# Substitutions in a minibinder against a ChsH2 OB-fold protein

The binder covers a surface of strands and loops that offers a hydrophobic patch, an exposed strand edge and several positively charged side chains. The target is a ChsH2 C-terminal OB-fold domain-containing protein from Pseudomonadota, and the binder is a 71-residue miniprotein.

Target sequence: MAQAGTVQAGGDVLRAGFEVGYTYTRLTGPVIGEFLAGLRDGQIKGIKGSNGKVICPPTEYDPVTAEELSEFVALPDTGTVQTWNWVNQPRPKHLLKKPFAWALIRIDGADTALLHMIDAGAEAKMKSGMKVKARWAAERKGFITDIECFEPA

Starting binder: GEYLDFQLDGKLYDIYVEPYEDEDEDDPDVLYLRAYIPREQVSEEELNIIAAFIILEYPEAKKFFLEIRLQ

The predicted pose of the binder on its target:
Amino acid sequence: MAQAGTVQAGGDVLRAGFEVGYTYTRLTGPVIGEFLAGLRDGQIKGIKGSNGKVICPPTEYDPVTAEELSEFVALPDTGTVQTWNWVNQPRPKHLLKKPFAWALIRIDGADTALLHMIDAGAEAKMKSGMKVKARWAAERKGFITDIECFEPA
Amino acid sequence: GEYLDFQLDGKLYDIYVEPYEDEDEDDPDVLYLRAYIPREQVSEEELNIIAAFIILEYPEAKKFFLEIRLQ
Repeated sequence: MAQAGTVQAGGDVLRAGFEVGYTYTRLTGPVIGEFLAGLRDGQIKGIKGSNGKVICPPTEYDPVTAEELSEFVALPDTGTVQTWNWVNQPRPKHLLKKPFAWALIRIDGADTALLHMIDAGAEAKMKSGMKVKARWAAERKGFITDIECFEPA
Repeated sequence: GEYLDFQLDGKLYDIYVEPYEDEDEDDPDVLYLRAYIPREQVSEEELNIIAAFIILEYPEAKKFFLEIRLQ
């Protein structure tokens, strides 16, 4: 999972006349690099924030205090579905070729959710609160797709 | 470019994504993407989710430089 987000504290704000946009400029900083290297090794990592909160995917700054974060935590590859949406017609470029769900998944031990695909087998199997586990790619390269998808646990 | 349909928690996101060339960048391993989303459809808190969705829609890329513009 690349570190996704708005410009960090002290980052750039894009302004253009009557258009205002965010520049999401670089996903290869040290925190996202550690997360992706973890995925290559078959490990999901979070990062510790304030009050014992664990952020996954990890971020460079605490969303509450804006303090820079650096203490990574190894997490299991299981989690709980928060919300989901069913896709009946996968696109040709999708790794999953049969219907699947987009889902926000809270990895066990984390206090935030990450987005990924779930191969549930059927829409009727999907529900909020269900348990899932990562299905790891056999060959991992340090990409978000080192987790191919999640599946019911 | 292409339109990506994304719906989560009953909310629809109209995302148009196009590749672009950055004249000041010379890293051939980076996919440079620019995304456009109607401002009324997305909050600042949702940008991380949208970025993750876009990245997962391009599984062939090794690295990304993604710019999201609200319109």

At the start, the binder's first strand and helix cover target W102, L104 and L115, while its fourth strand pairs with the backbone of target Y22 and Y24. Each design is made from, and compared with, the best one so far, called the parent. All structures and outcomes here are computed predictions rather than measurements, and real binding may differ.

## L8→R

If L8→R is made, would you expect a stronger or weaker binder?

Prediction: Far weaker.

Binder L8, on the first strand, rests against target T83, W84 and L104. With arginine, the binder cannot be placed reliably, plausibly because this largely nonpolar site tolerates a charge poorly. Leucine stays.

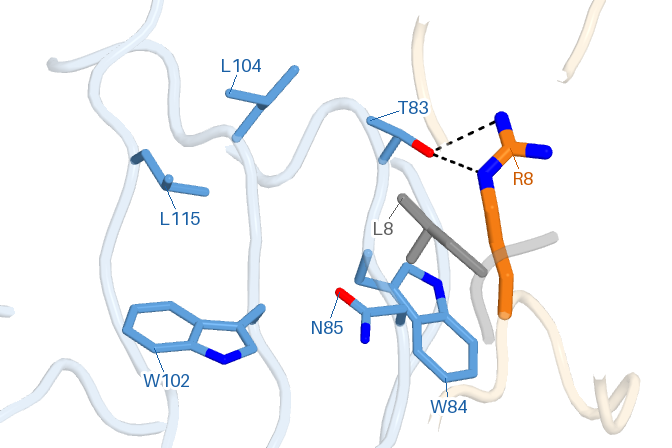
L8→R near target T83, W84 and L104, with the old side chain gray, the new one orange and target residues blue. Here and below, any dashes link polar atoms that lie close in one sampled model; some don't hold up in repeat predictions, and the text doesn't count them.

## D9→Q

How does D9→Q affect the thermodynamic favourability of binding?

Prediction: It goes down.

Binder D9 sits in a loop and only grazes target T83. The glutamine design has no dependable modelled arrangement, and so faint an original contact does not explain the loss. Aspartate stays.

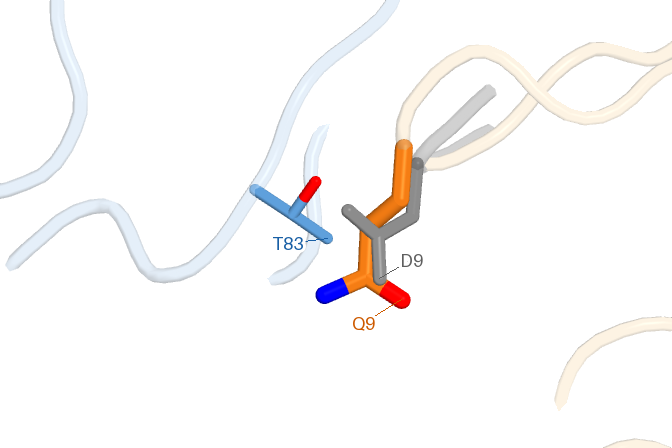
D9→Q beside target T83.

## A52→Q

Does the A52→Q design gain or lose affinity for the target?

Prediction: It gains affinity.

In the binder's helix, A52 touches target L115. Glutamine keeps that contact, reaches target P57 and hydrogen bonds to the L115 backbone, while the binder shifts position. The longer side chain probably helps by filling space and finding a partner for its polar tip. This design becomes the parent.

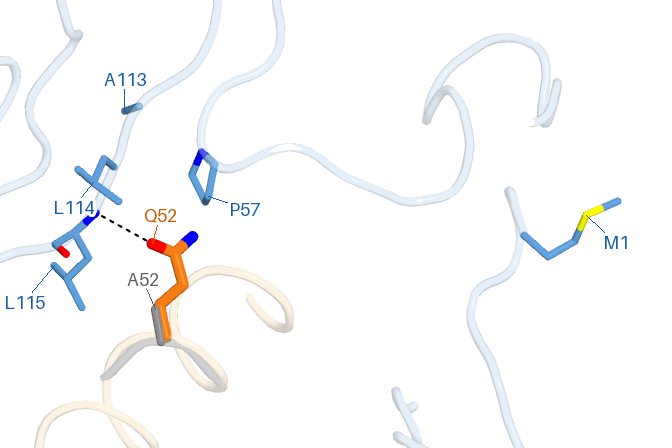
A52→Q with target P57, A113, L114 and L115.

## F6→Y

Could you tell me whether F6→Y improves affinity?

Prediction: No, affinity drops.

Binder F6, on the first strand, lies against target W102 and L115. Tyrosine retains only the L115 contact, suggesting that its added hydroxyl fits poorly on this hydrophobic patch. Phenylalanine stays.

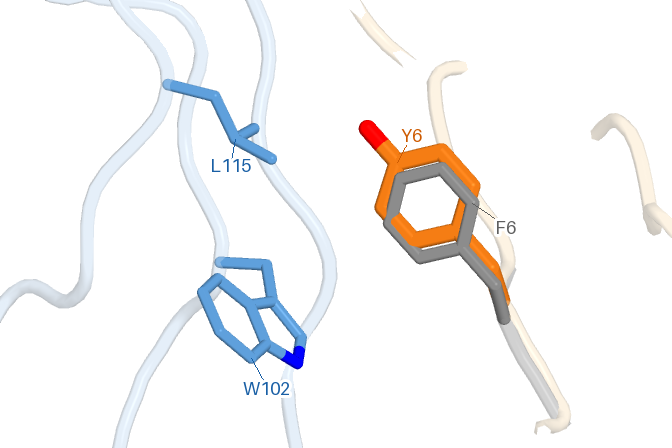
F6→Y beside target W102 and L115.

## L8→F and E25→D

Would L8→F with E25→D bind any differently from the parent?

Prediction: Yes, more weakly.

Phenylalanine keeps leucine's partners and adds target W102, A103 and L115. The binder shifts, and its I55 meets target L27. In a binder loop, E25's faint contact with L27 disappears with aspartate. The larger ring may displace the binder from a better fit, but the two substitutions cannot be judged separately. Neither is kept.

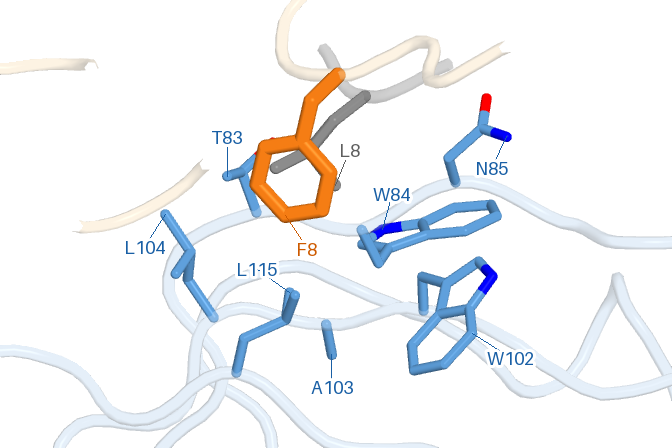
L8→F among target T83, W84, W102, A103, L104 and L115.

## Q71→R

With Q71→R, would you call the result a stronger or weaker binder?

Prediction: Neither; it is comparable to the parent.

The binder's last residue has no lasting target contact in either form. Elsewhere, binder E44 gains a contact with target V7, while binder L47 and E67 lose theirs with target Y22 and T23. The parent is retained.

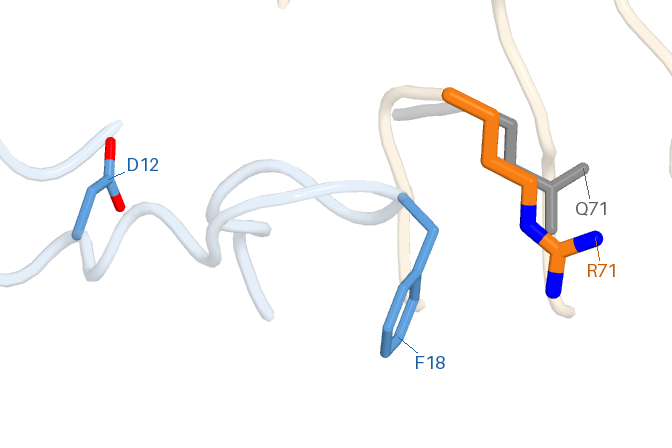
Q71→R with target D12 and F18.

## V30→A

What does V30→A do to the favourability of binding?

Prediction: It is essentially unaffected.

Neither valine nor alanine engages the target from this binder loop, which may be why trimming the side chain matters little even though the binder's placement changes. Valine stays.

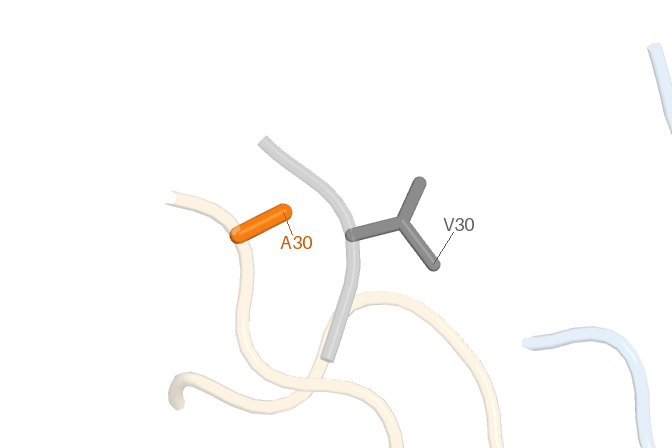
V30→A, with the old binder laid onto the new pose and no target residue close enough to draw.

## E67→T

Is affinity gained or lost with E67→T?

Prediction: Neither; affinity is about the same.

Binder E67, on the fourth strand, leans on target T23, whereas threonine only brushes T23 and Y24. This strand pairs with the target through its backbone, so that side-chain contact may be dispensable. The substitution is not kept.

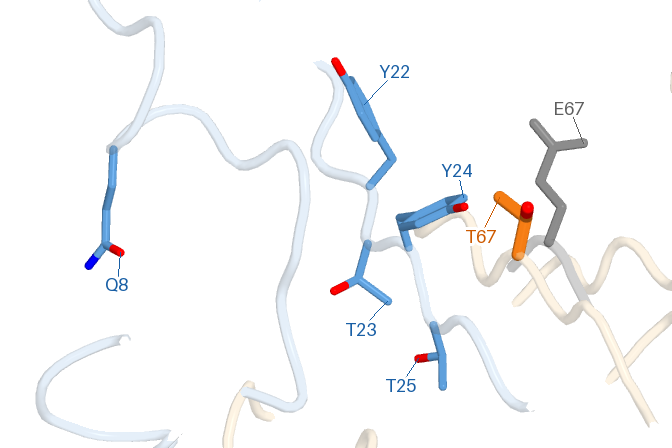
E67→T alongside target Y22, T23, Y24 and T25.

## P59→D

Does P59→D improve the binder's affinity?

Prediction: No, affinity falls.

This binder loop proline lightly touches target K93, F143 and T145. Aspartate hydrogen bonds to the backbone of target I144 and T145 and to the T145 side chain. However, binder L47 and A51 lose their contacts with target Y22 and Y24. The new bonds may not repay that lost packing and the cost of stripping water from a charge. Proline stays.

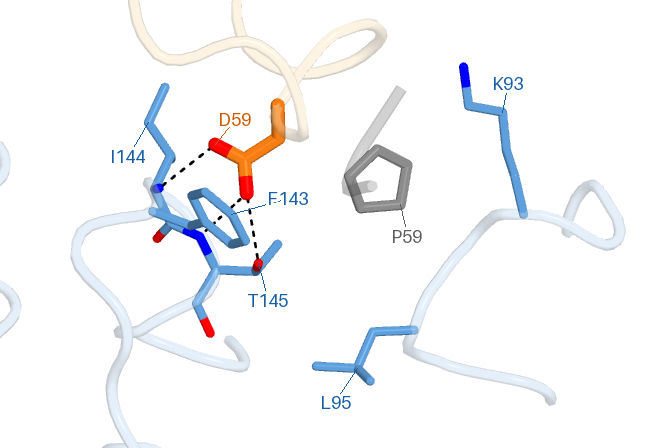
P59→D near target K93, F143, I144 and T145.

## E57→Y

Would E57→Y change how tightly the binder holds the target?

Prediction: Yes, it binds more weakly.

From the binder's helix, E57 lies against target H94 and hydrogen bonds to it. Tyrosine rests on target K93 instead. The binder shifts, losing the salt bridge from its E2 to target R91 and the contacts of its F65 and E67 with target T25 and T23. An acidic hydrogen bond acceptor seems better suited to this basic target loop, and glutamate stays.

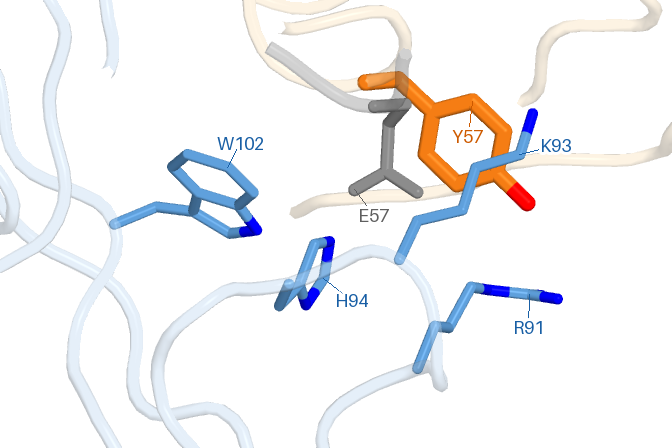
E57→Y with target R91, K93, H94 and W102.

## F65→Q and R69→E

If F65→Q and R69→E are made together, is the binder stronger or weaker?

Prediction: Stronger.

Both sit on the binder's fourth strand. Glutamine keeps phenylalanine's contact with target T25 and adds L27. Glutamate skims target Y22, where arginine had no persistent partner. Binder L56 meanwhile loses contact with target L115. Either substitution could account for the gain, and both pass into the new parent.

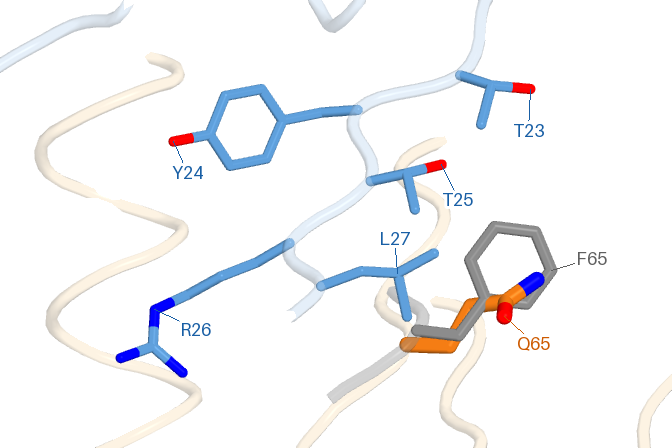
F65→Q along target T23, Y24, T25, R26 and L27.

## Y58→Q

How does the favourability of binding respond to Y58→Q?

Prediction: It decreases.

Both side chains only graze target K93 from this binder loop. Binder D9 even gains a hydrogen bond to target T83, and binder L56 regains target L115, so the contacts do not explain the decline. Tyrosine stays.

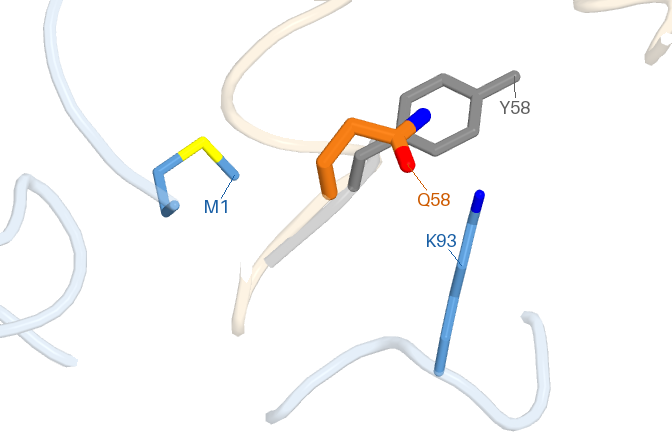
Y58→Q near target M1 and K93.

## E69→Y

Does E69→Y make the binder gain or lose affinity?

Prediction: It gains affinity.

Where glutamate hardly reaches target Y22, tyrosine settles against both V20 and Y22. An aromatic ring probably suits these neighbours better than a carboxylate does. Binder I68 also gains a backbone hydrogen bond with target T23, binder D9 bonds to target T83, and binder K62 meets target G142. This design becomes the parent.

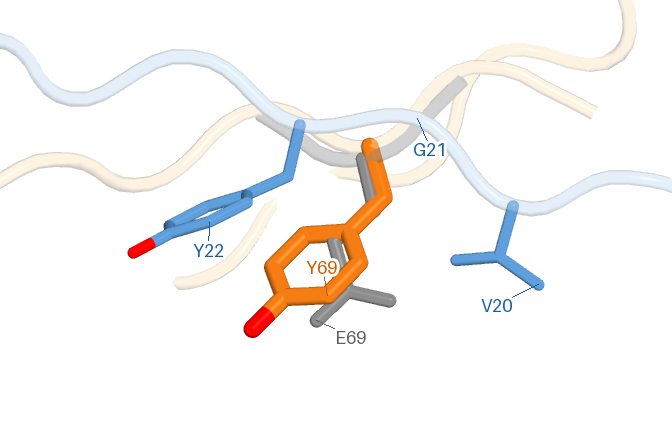
E69→Y beside target V20, G21 and Y22.

## D9→Y

Can you say whether D9→Y improves affinity?

Prediction: No, affinity is about steady.

In this parent, binder D9 touches target T83 and hydrogen bonds to it. Tyrosine bonds to target Q82 instead and lies against T83 and L104, apparently an even trade. Aspartate stays.

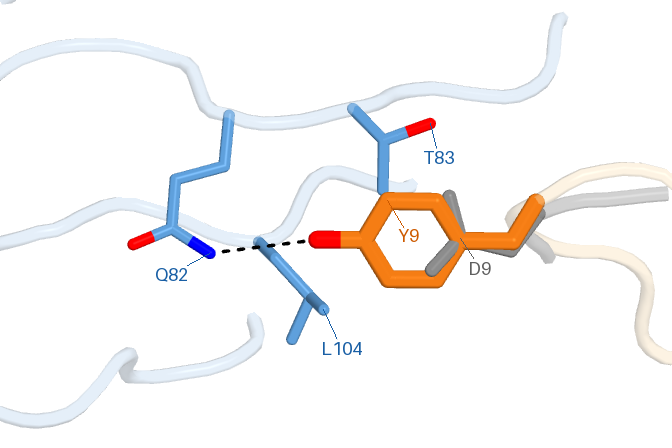
D9→Y with target Q82, T83 and L104.

## Q65→D

Would the Q65→D design bind any differently from its parent?

Prediction: Yes, more weakly.

Binder Q65 now touches and hydrogen bonds to target Y24. Aspartate does the same and adds a salt bridge to target R26, which also pairs with binder E25. Binder L70 meets target G21, while binder D9 loses its bond to target T83. Aspartate is generally unfavourable in strands, a cost that may outweigh the added contacts. Glutamine stays.

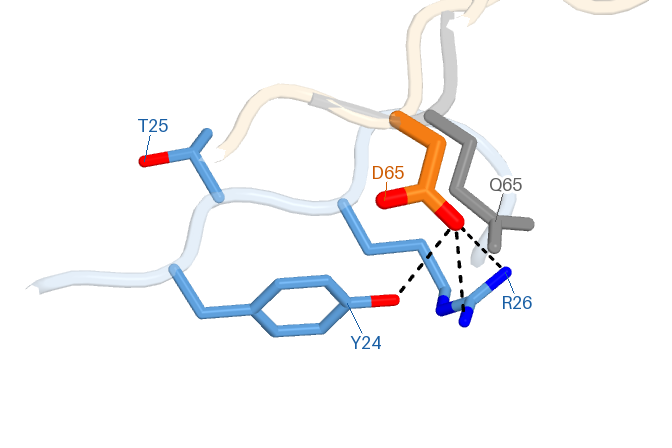
Q65→D beside target Y24, T25 and R26.

## L8→S

Would you expect L8→S to give a stronger or weaker binder?

Prediction: Far weaker.

Serine scarcely reaches target T83 and L104 and gives up leucine's contact with W84. Nearby, binder F6 loses target W102, and binder D9 loses its bond to T83. Taken with the arginine design and, less directly, the phenylalanine design, this suggests a site suited to a medium-sized hydrophobic side chain. Leucine stays.

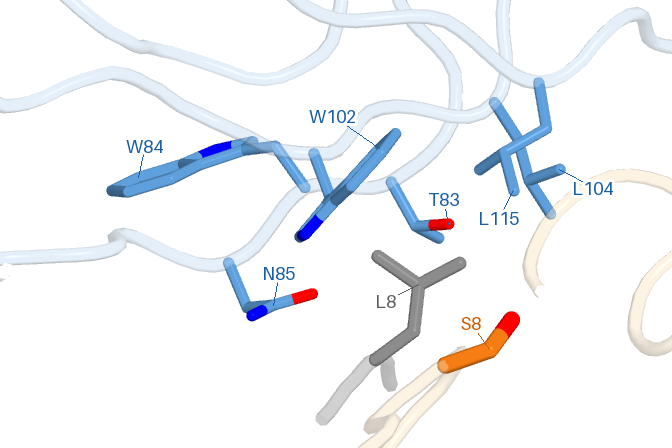
L8→S among target T83, W84, W102 and L104.

## F64→Y

How is the favourability of binding affected by F64→Y?

Prediction: It goes up.

Binder F64, on the fourth strand, touches target L27 and pairs with its backbone. Tyrosine instead makes a backbone hydrogen bond with target T28 and reaches L36 in a target helix. Binder P59 and E60 gain contacts with target T145 and F143, while binder K62 leaves target G142. Binder L66 and I68 lose backbone bonds to target T25 and T23, so the benefit may come from a reseated strand as much as from the hydroxyl itself. The substitution is kept.

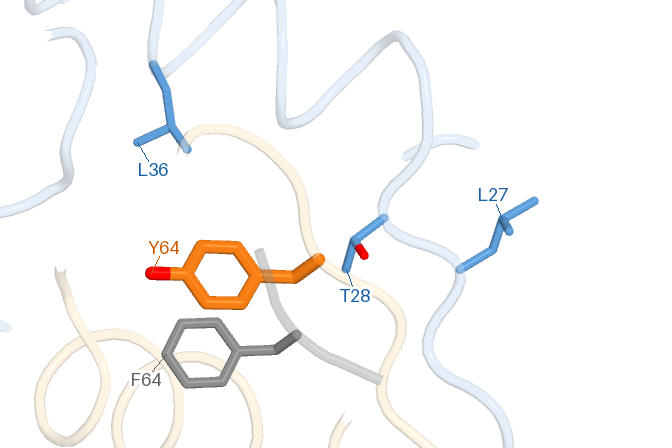
F64→Y with target L27, T28 and L36.

## The resulting binder

The best design overall carries A52→Q, F64→Y, F65→Q and R69→Y, the last by way of glutamate. It is predicted to bind far better than the start, with a confidently modelled interface.

Final binder: GEYLDFQLDGKLYDIYVEPYEDEDEDDPDVLYLRAYIPREQVSEEELNIIAQFIILEYPEAKKYQLEIYLQ

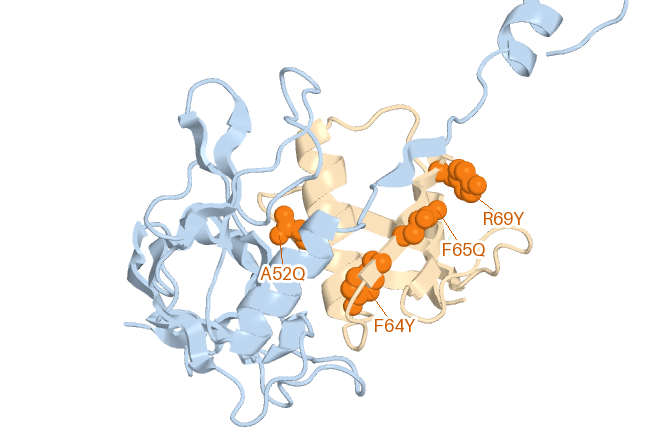
The whole final complex, with the target pale blue, the binder pale orange and side chains that differ from the start as orange spheres.

## What this target wants from a binder

The predictions favour well-fitted hydrophobic side chains over target W102, L104 and L115. Binder L8 is especially sensitive, and phenylalanine is preferred to tyrosine at position 6. Binder I49, F53 and L56 also cover this patch, although no substitution tests them.

Around the patch, the predictions favour glutamine at binder position 52, bonding to the target L115 backbone, and glutamate at 57, facing target R91 and H94. On the fourth strand they favour tyrosines at 64 and 69, and glutamine over aspartate at 65. In the final complex, binder L66 and I68 pair with the backbone of target R26 and Y24, two residues along from their starting partners.

The predictions argue against arginine or serine at binder position 8, and possibly a bulky ring there. They also disfavour D9→Q, E57→Y, Y58→Q and P59→D, while the substitutions tried at 30, 67 and 71 make little difference. Avoid judging a substitution by its new hydrogen bonds or salt bridges alone, since several designs gain them and are still predicted to bind more weakly.